Side-chain swaps in a nanobody against a RelE/ParE family toxin

The surface covered by this nanobody was a mostly helical face of a bacterial RelE/ParE family toxin, from a type II toxin-antitoxin system. Nonpolar side chains lay among arginines, lysines and a few acids, with the target's N-terminal tail and a proline-containing loop at the edges. The structures and binding effects described here all came from computation, and none was measured.

Target sequence: MPDQRKRLPAVFFRAATGREPVREWLRELEKEDRRVIGVDIKTVEFGWPVGMPVCKSVGKGIWEVRSNLARNRIARVLFCIYDGYMVLLHGLIKKSGKLPKVDLDLARERKSQVEEG

Starting nanobody: QVQLVETGGGLVQPGGSLRLSCTASGFTFEDYYLNWVRQAPGKGLEWLSGIRSKNGQIYYVDSVKGRFTISRDNAKNTLYLQMNSLQPDDTAVYFCARIGDWDDDRDDVHIYWGQGTQVTVSS

Backbone model:
């Protein structure tokens, strides 16, 4: 058995209401989509820092885990790094294209909430 | 019941090559994500490379890009890692890892590990 110390352990962002949007989003996905995304999150947790094709910076201290799903879809899980954790802020699935501004803005808002406590 | 058995490790001089094999049993090989991970003494895990069975996507960590090649043979239930231009910093135990199914209670995936194979790069 290897020593299973994570380089960047993942945690779910928790809103003031107690909701964890990424956890809820994952539970709504198809089983295979969840598994693919979970694998890619684990890859970042154990291997940080990690680059393309799995992970990239999207600016302003926000990073993206990219997962290629069935039917030419891409899952994107936005995260920030705080206090040694990969804080999972927001998830979305698109067939292609640029990260929409609304999704990036939401991730930025949640990042601010993480940093302010 | 899930078994992963790594072979092909050994002692090699700097600049040398090795090919690791991971023979799998107890699951439908082509359905699961398979990875090579290494651990040097006293160090954390380093995820080197992986194959995503559903879409065939391959990744490599920057430290091994261009030197290591991951591949698989579904007919033989075997994952491979071809390692070229080996350097002393590549010395580690190399593990095969299968990512398990989603665990609804933990909201996470499990990892199944092999026993590991030692690779030593030394003069």
């Amino acid at each position: 058995m290897p020593d299973q110390r994570k380089r960047l352990p993942a945690v779910f962002f928790r809103a003031a209401t107690g909701r964890e949007p990424v956890r809820e989003w994952l539970r709504e996905l198809e089983k295979e989509d969840r598994r693919v995304i979970g694998v890619d999150i684990k890859t970042v947790e154990f291997g940080w820092p990690v680059g393309m094709p799995v992970c990239k910076s999207v600016g302003k201290g926000i990073w993206e885990v990219r997962s290629n799903l069935a039917r030419n879809r891409i899952a994107r899980v936005l995260f920030c790094i705080y206090d040694g954790y990969m804080v999972l802020l927001h998830g979305l699935i698109k067939k292609s294209g640029k990260l929409p501004k609304v999704d990036l803005d939401l991730a930025r808002e949640r990042k601010s909430q993480v940093e302010e406590g | 019941q899930v078994q992963l058995v790594e072979t092909g490790g050994g002692l090699v001089q700097p600049g040398g090559s090795l090919r690791l094999s991971c023979t799998a049993s107890g699951f439908t090989f082509e359905d699961y994500y398979l990875n090579w991970v290494r651990q040097a003494p006293g160090k954390g895990l380093e995820w080197l490379s992986g194959i995503r069975s559903k879409n065939g996507q391959i990744y490599y960590v920057d430290s091994v890009k261009g030197r290591f090649t991951i591949s698989r043979d579904n007919a033989k239930n075997t994952l491979y890692l071809q390692m070229n231009s080996l350097q002393p910093d590549d010395t580690a135990v190399y593990f095969c890892a299968r990512i398990g199914d989603w665990d609804d209670d933990r909201d996470d995936v499990h990892i199944y590990w092999g026993q590991g194979t030692q690779v030593t790069v030394s003069s």

Residues are numbered sequentially along each chain, without an antibody numbering scheme. In the starting model, the binder's third variable loop, CDR3, lay across the target's helices, from R23 to K42. CDR1 met target E32 and V36, CDR2 reached target D40, P53 and V54, and the framework covered the target's tail and F46. Each mutant was made from the template, meaning the best design so far, and compared with it. All swaps were in the binder.

The first mutant combined N55R, W102R and D107E. N55 in CDR2 had no steady partner. In CDR3, W102 lay against target L26 and R34, while D107 touched target F12 and formed salt bridges with R23 and R27. The mutant was predicted to bind far worse and could not be placed reliably on the target. An arginine at 102 may have been repelled by target R34, although any of the three swaps could have contributed.

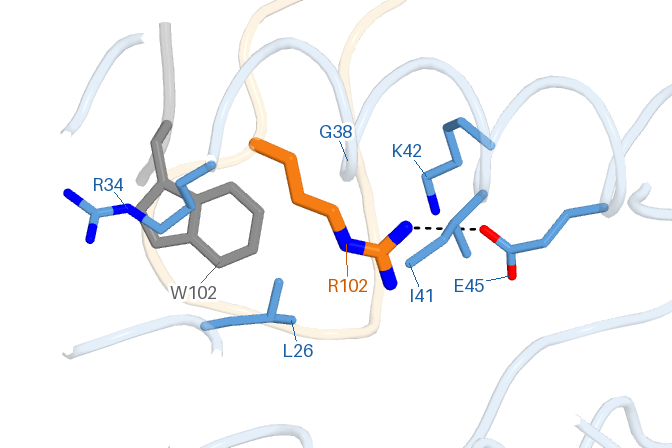
W102R near target L26, R34 and G38, with the old side chain gray, the new one orange and target residues blue. Dashes in these pictures mark polar contacts in a single prediction; a bond that most other predictions lack is treated as absent in the text.

Y33Q replaced a CDR1 tyrosine that hydrogen-bonded to target E32 and rested against V36. Predicted binding was about the same, so the template stayed. The glutamine touched target V39 and hydrogen-bonded to T43, apparently trading one set of contacts for another of similar worth.

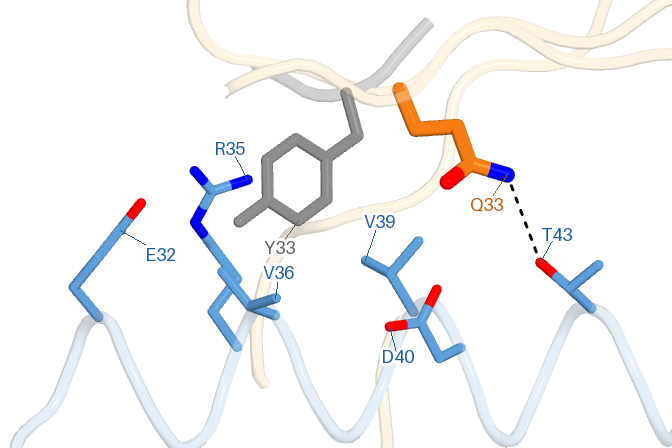
Y33Q with target E32, V36, V39 and T43.

N55L and D108L put leucines in place of the unengaged N55 and of a CDR3 aspartate that paired with target K42, close to the like-charged target E45. This mutant was predicted to bind worse, and its position on the target was uncertain. Losing the salt bridge may have cost more than relieving the repulsion saved, but N55L could also have been responsible.

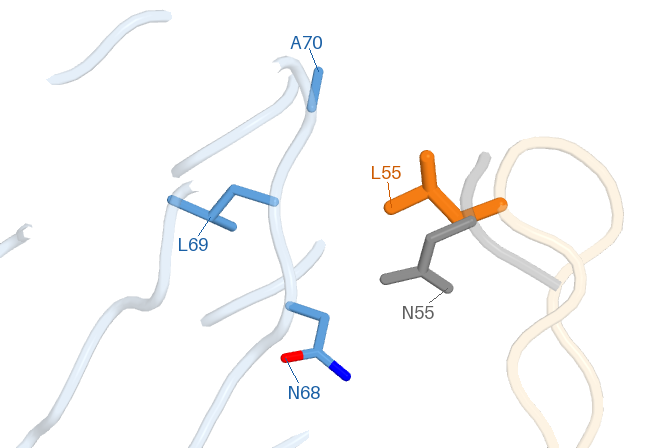
N55L beside target N68, L69 and A70.

I99F and D107F introduced two aromatic rings into CDR3. I99 had touched target V39, and D107 had held the salt bridges to target R23 and R27. The pair was predicted to bind better and became the template. F99 reached across target V39, K42 and T43, while F107 settled among target F12, R23, L26 and R27. In the framework, E46 gained a salt bridge to target R7 and W47 a backbone hydrogen bond to target F46, though Y33 lost its bond to target E32.

Arginine and lysine carry their charges on long hydrocarbon stems, so even a basic patch can accommodate a ring. Covering more of that surface probably outweighed the lost salt bridges, but the gain could not be divided between the two swaps.

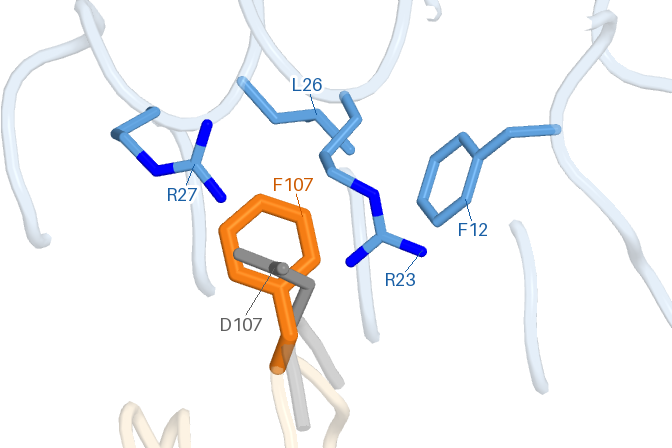
D107F among target F12, R23, L26 and R27.

On this template, Y33Q was paired with I58T. Y33 now leaned on target V39, and I58 in CDR2 had no lasting contact. The prediction showed no real change in binding, and neither swap was kept. Q33 again hydrogen-bonded to target T43 while touching V39, and T58 only grazed target P53. An added hydrogen bond need not pay, since both partners must give up water to form it.

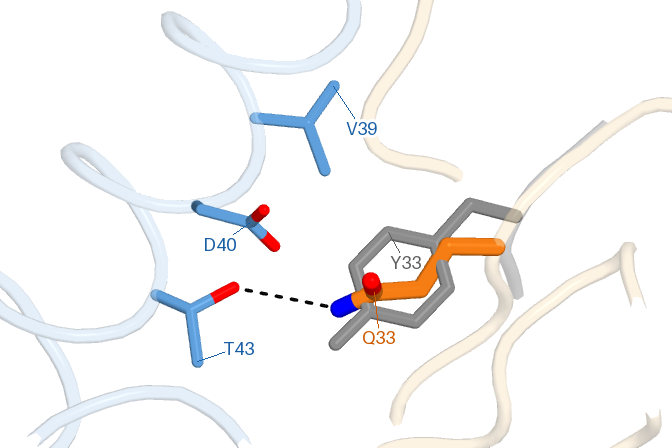
Y33Q beside target V39, D40 and T43.

Another mutant joined Y33Q to L34M in CDR1 and S53G in CDR2. Of the old residues, only Y33 had a steady partner, target V39. Predicted to bind better, this mutant became the template with all three swaps. Q33 made its familiar contacts, and M34 and G53 stayed clear of the target. Elsewhere, D108 gained a salt bridge to target K6, while W47 lost its backbone bond to target F46. Since Y33Q had looked neutral before, the other swaps may have helped by adjusting the loops, but the contacts did not settle this.

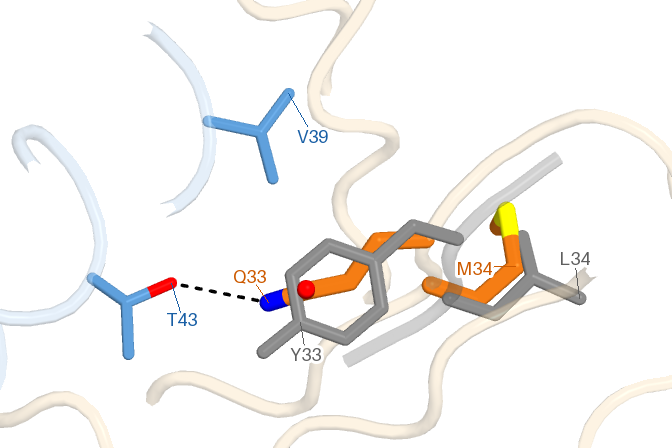
Y33Q and L34M with target V39 and T43.

Q57E, F99I and F107D altered a CDR2 glutamine lying against target P53 and restored the original residues at both ring sites, beside target V39 and F12 respectively. Binding was predicted to be far worse. I99 reached only target V39, giving up K42 and T43. D107 recovered its salt bridges and E57 hydrogen-bonded to target N68, yet these polar contacts seemed a poor substitute for the surface the rings had covered.

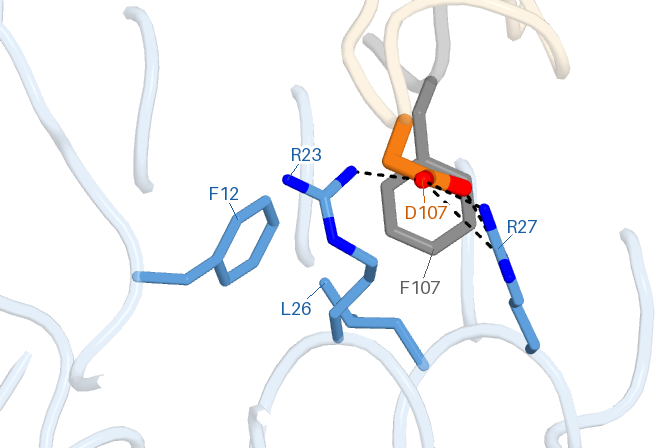
F107D among target F12, R23, L26 and R27.

I58T was then made alone, at a position with no steady target contact. It was predicted to bind worse. The threonine merely brushed target P53, which explained little. Isoleucine may have supported CDR2 better in this template, although no penalty had shown when the swap accompanied Y33Q earlier.

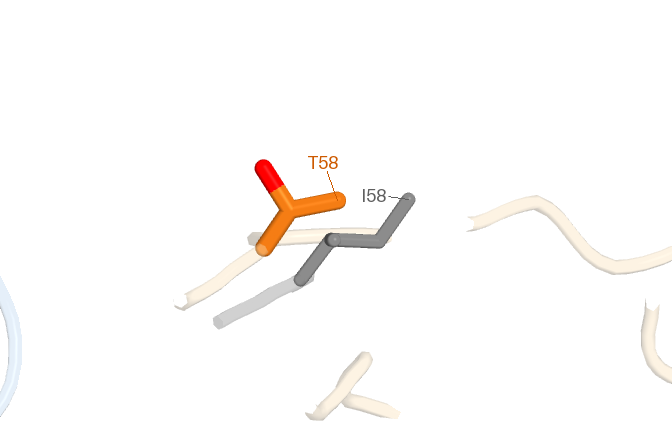
I58T, with no target residue near enough to be drawn.

F99I, R106T and F107D all fell in CDR3. F99 had spanned target V39, K42 and T43, F107 had occupied the patch around target F12, and R106 had no regular partner. The mutant was expected to bind far worse. I99 lost target T43, T106 skimmed target R23, and D107 paired with target R23 and R27 but left F12 and L26. Removing both rings had now fared badly with two different companion swaps, pointing to their loss as the likely cause.

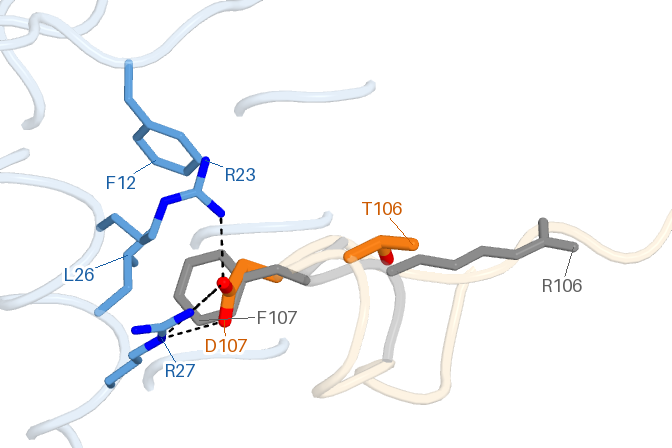
F107D and R106T with target F12, R23, L26 and R27.

F99I and W102F shrank the residue spanning target V39, K42 and T43 and the tryptophan resting on target R34. Here too, predicted binding was far worse. The nanobody shifted on the target, with I99 touching only V39 and F102 meeting R34 and G38. Binder E46 lost its salt bridge, and Y59 left target P53. Bulk at one or both swapped positions probably helped seat the binder, and keeping F107 was not enough.

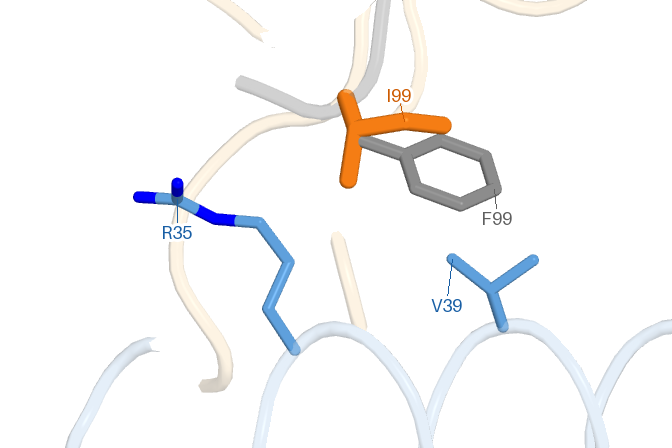
F99I near target R35 and V39, with the old binder overlaid on the new pose.

Y32R changed a CDR1 tyrosine at the fringe of target R35, and its companion I111L changed a CDR3 residue touching target K42 and F46. Together they were predicted to make binding worse. R32 brought a positive charge close to target R35, L111 kept only target F46, and F99 slipped off target T43. Charge repulsion and a looser fit were both plausible causes.

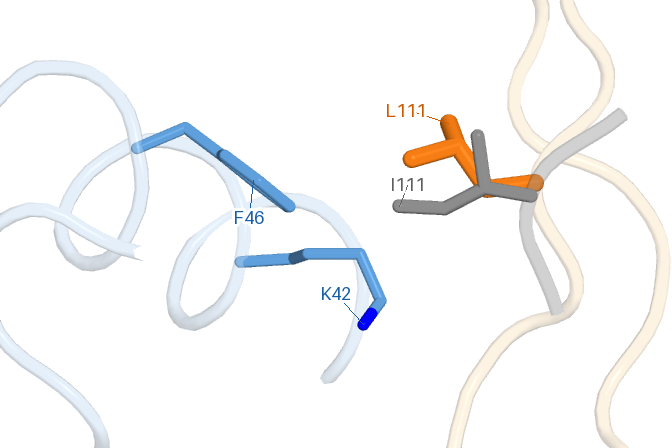
I111L beside target K42 and F46.

Q57E, made alone, put a charge on the side chain next to target P53. The mutant was predicted to bind worse. E57 still touched the proline, but F99 lost contact with target T43. Glutamate is costlier than glutamine to pull out of water, and it gained no salt bridge here, which may explain the decline.

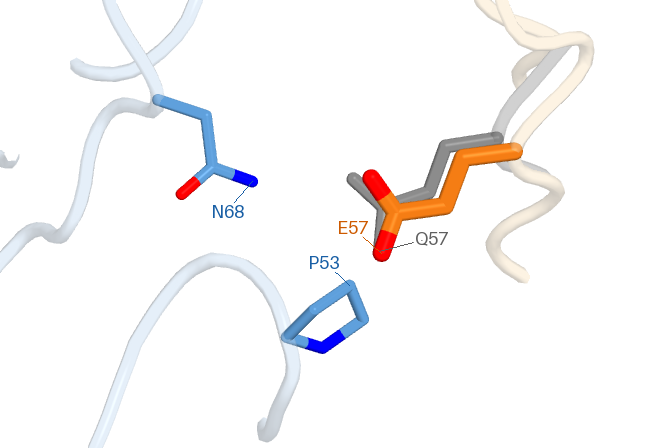
Q57E with target P53 and N68.

R52K exchanged one basic residue for another where CDR2 formed a salt bridge with target D40. The lysine version was predicted to bind better and became the template. The bridge remained and no other contact changed, so the reason was not evident. Perhaps lysine's compact charged tip fitted more easily than arginine's broad one.

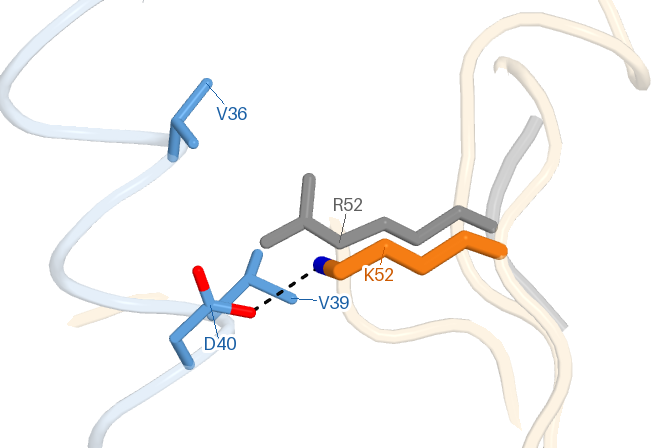
R52K near target V36, V39 and D40.

N55G in CDR2 and H110T in CDR3 replaced two residues without steady target contacts. Better binding was predicted, and both swaps passed into the template. Neither new residue engaged the target, leaving the gain unexplained by contacts. Glycine can ease a tight turn and threonine favors an extended backbone, so either might have helped a loop adopt its bound shape.

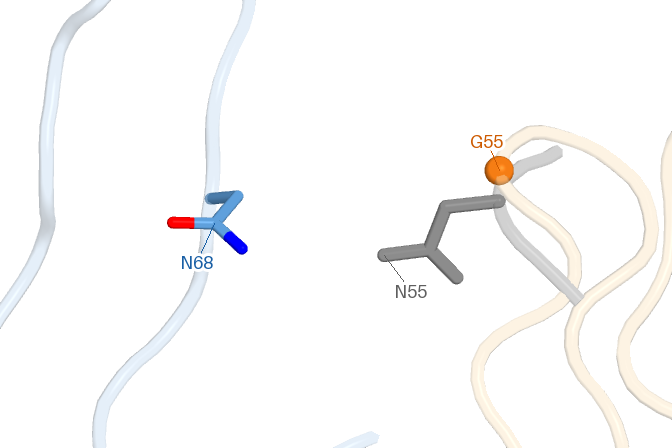
N55G beside target N68.

Y59L and V109R came next. Y59 in CDR2 had covered target T43, P53 and V54, and V109 in CDR3 had nestled against target G38, V39 and K42. This mutant was predicted to bind far worse. L59 no longer reached target T43, R109 made only glancing contact with target K42, and F107 lost target R23 and R27. A helix glycine leaves a shallow hollow that may suit valine much better than arginine, though the smaller residue at 59 could have shared the blame.

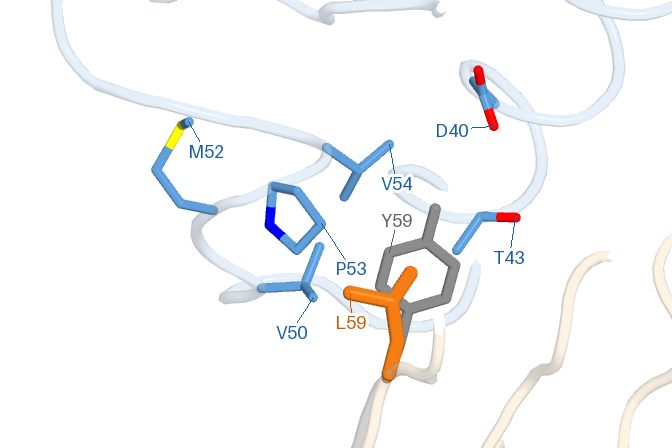
Y59L with target T43, V50, P53 and V54.

Q33E and D108W changed the glutamine hydrogen-bonded to target T43 and the aspartate paired with target K42. The prediction was for far worse binding, with no dependable model of the complex. As with D108L, a lost salt bridge was a candidate cause, but so were the tryptophan's bulk and the new charge beside target V39.

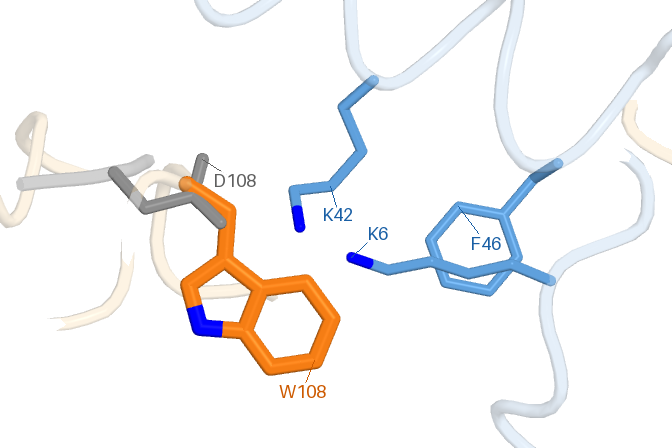
D108W near target K6, K42 and F46.

K52R, Q57E and F99G altered the lysine paired with target D40, the glutamine beside target P53 and the ring over target V39, K42 and T43. The combination was predicted to bind far worse, and no clear binding arrangement emerged. Arginine at 52 and glutamate at 57 had each been the poorer choice in single-swap comparisons. Removing the whole side chain at 99 probably added a gap at the interface.

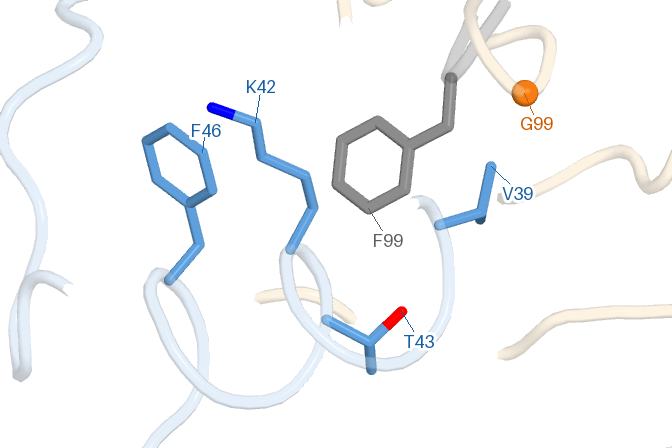
F99G with target V39, K42, T43 and F46.

F99V and D108Y replaced two residues that both met target K42, one with its ring and the other with its charge. This mutant was expected to bind far worse, and its contacts could not be modelled with confidence. Valine lacks phenylalanine's reach and tyrosine cannot supply aspartate's charge, so both holds on that lysine may have been lost.

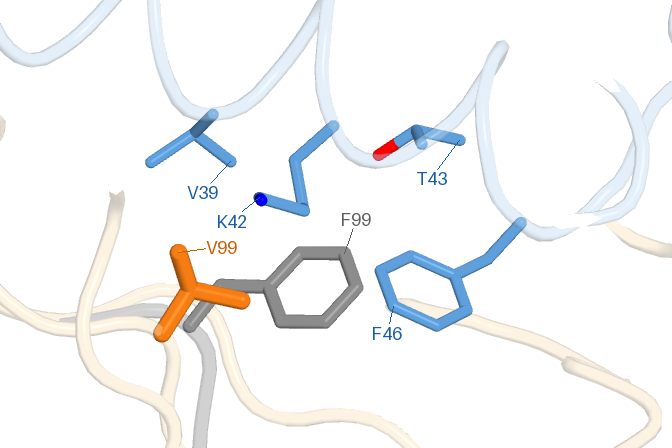
F99V with target V39, K42, T43 and F46.

The best design overall was the template carrying Y33Q, L34M, R52K, S53G, N55G, I99F, D107F and H110T. It was predicted to bind far better than the starting nanobody, and its interface was modelled confidently.

Final nanobody: QVQLVETGGGLVQPGGSLRLSCTASGFTFEDYQMNWVRQAPGKGLEWLSGIKGKGGQIYYVDSVKGRFTISRDNAKNTLYLQMNSLQPDDTAVYFCARFGDWDDDRFDVTIYWGQGTQVTVSS

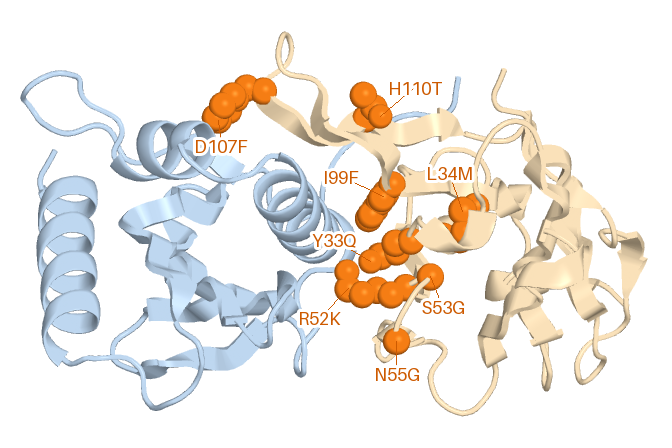
The whole final complex, with the target pale blue, the binder pale orange and side chains that differ from the start as orange spheres.

Against this target, the predictions favored a CDR3 that covered the helices with large nonpolar side chains: F99 over target V39, K42 and T43, and F107 among target F12, R23, L26 and R27. Around them, W102 lay on target R34 and R35, compact V109 sat over target G38, and I111 met target K42 and F46. Y59 and a neutral Q57 covered the target's P53 loop, while framework residues held the target's tail and F46. Salt bridges joined binder K52, D108, D104 and E46 to target D40, K42, R34 and R7 respectively, with lysine preferred to arginine at 52.

The predictions disfavored glutamate at binder position 57 and, as a lone swap, threonine at 58. They also went against mutants with smaller residues at 99 or 102, an acid at 107, an uncharged residue at 108, leucine at 59, or arginine at 32, 102 or 109, facing the target's basic side chains. Those warnings came from combined swaps, so they were less certain for any one position.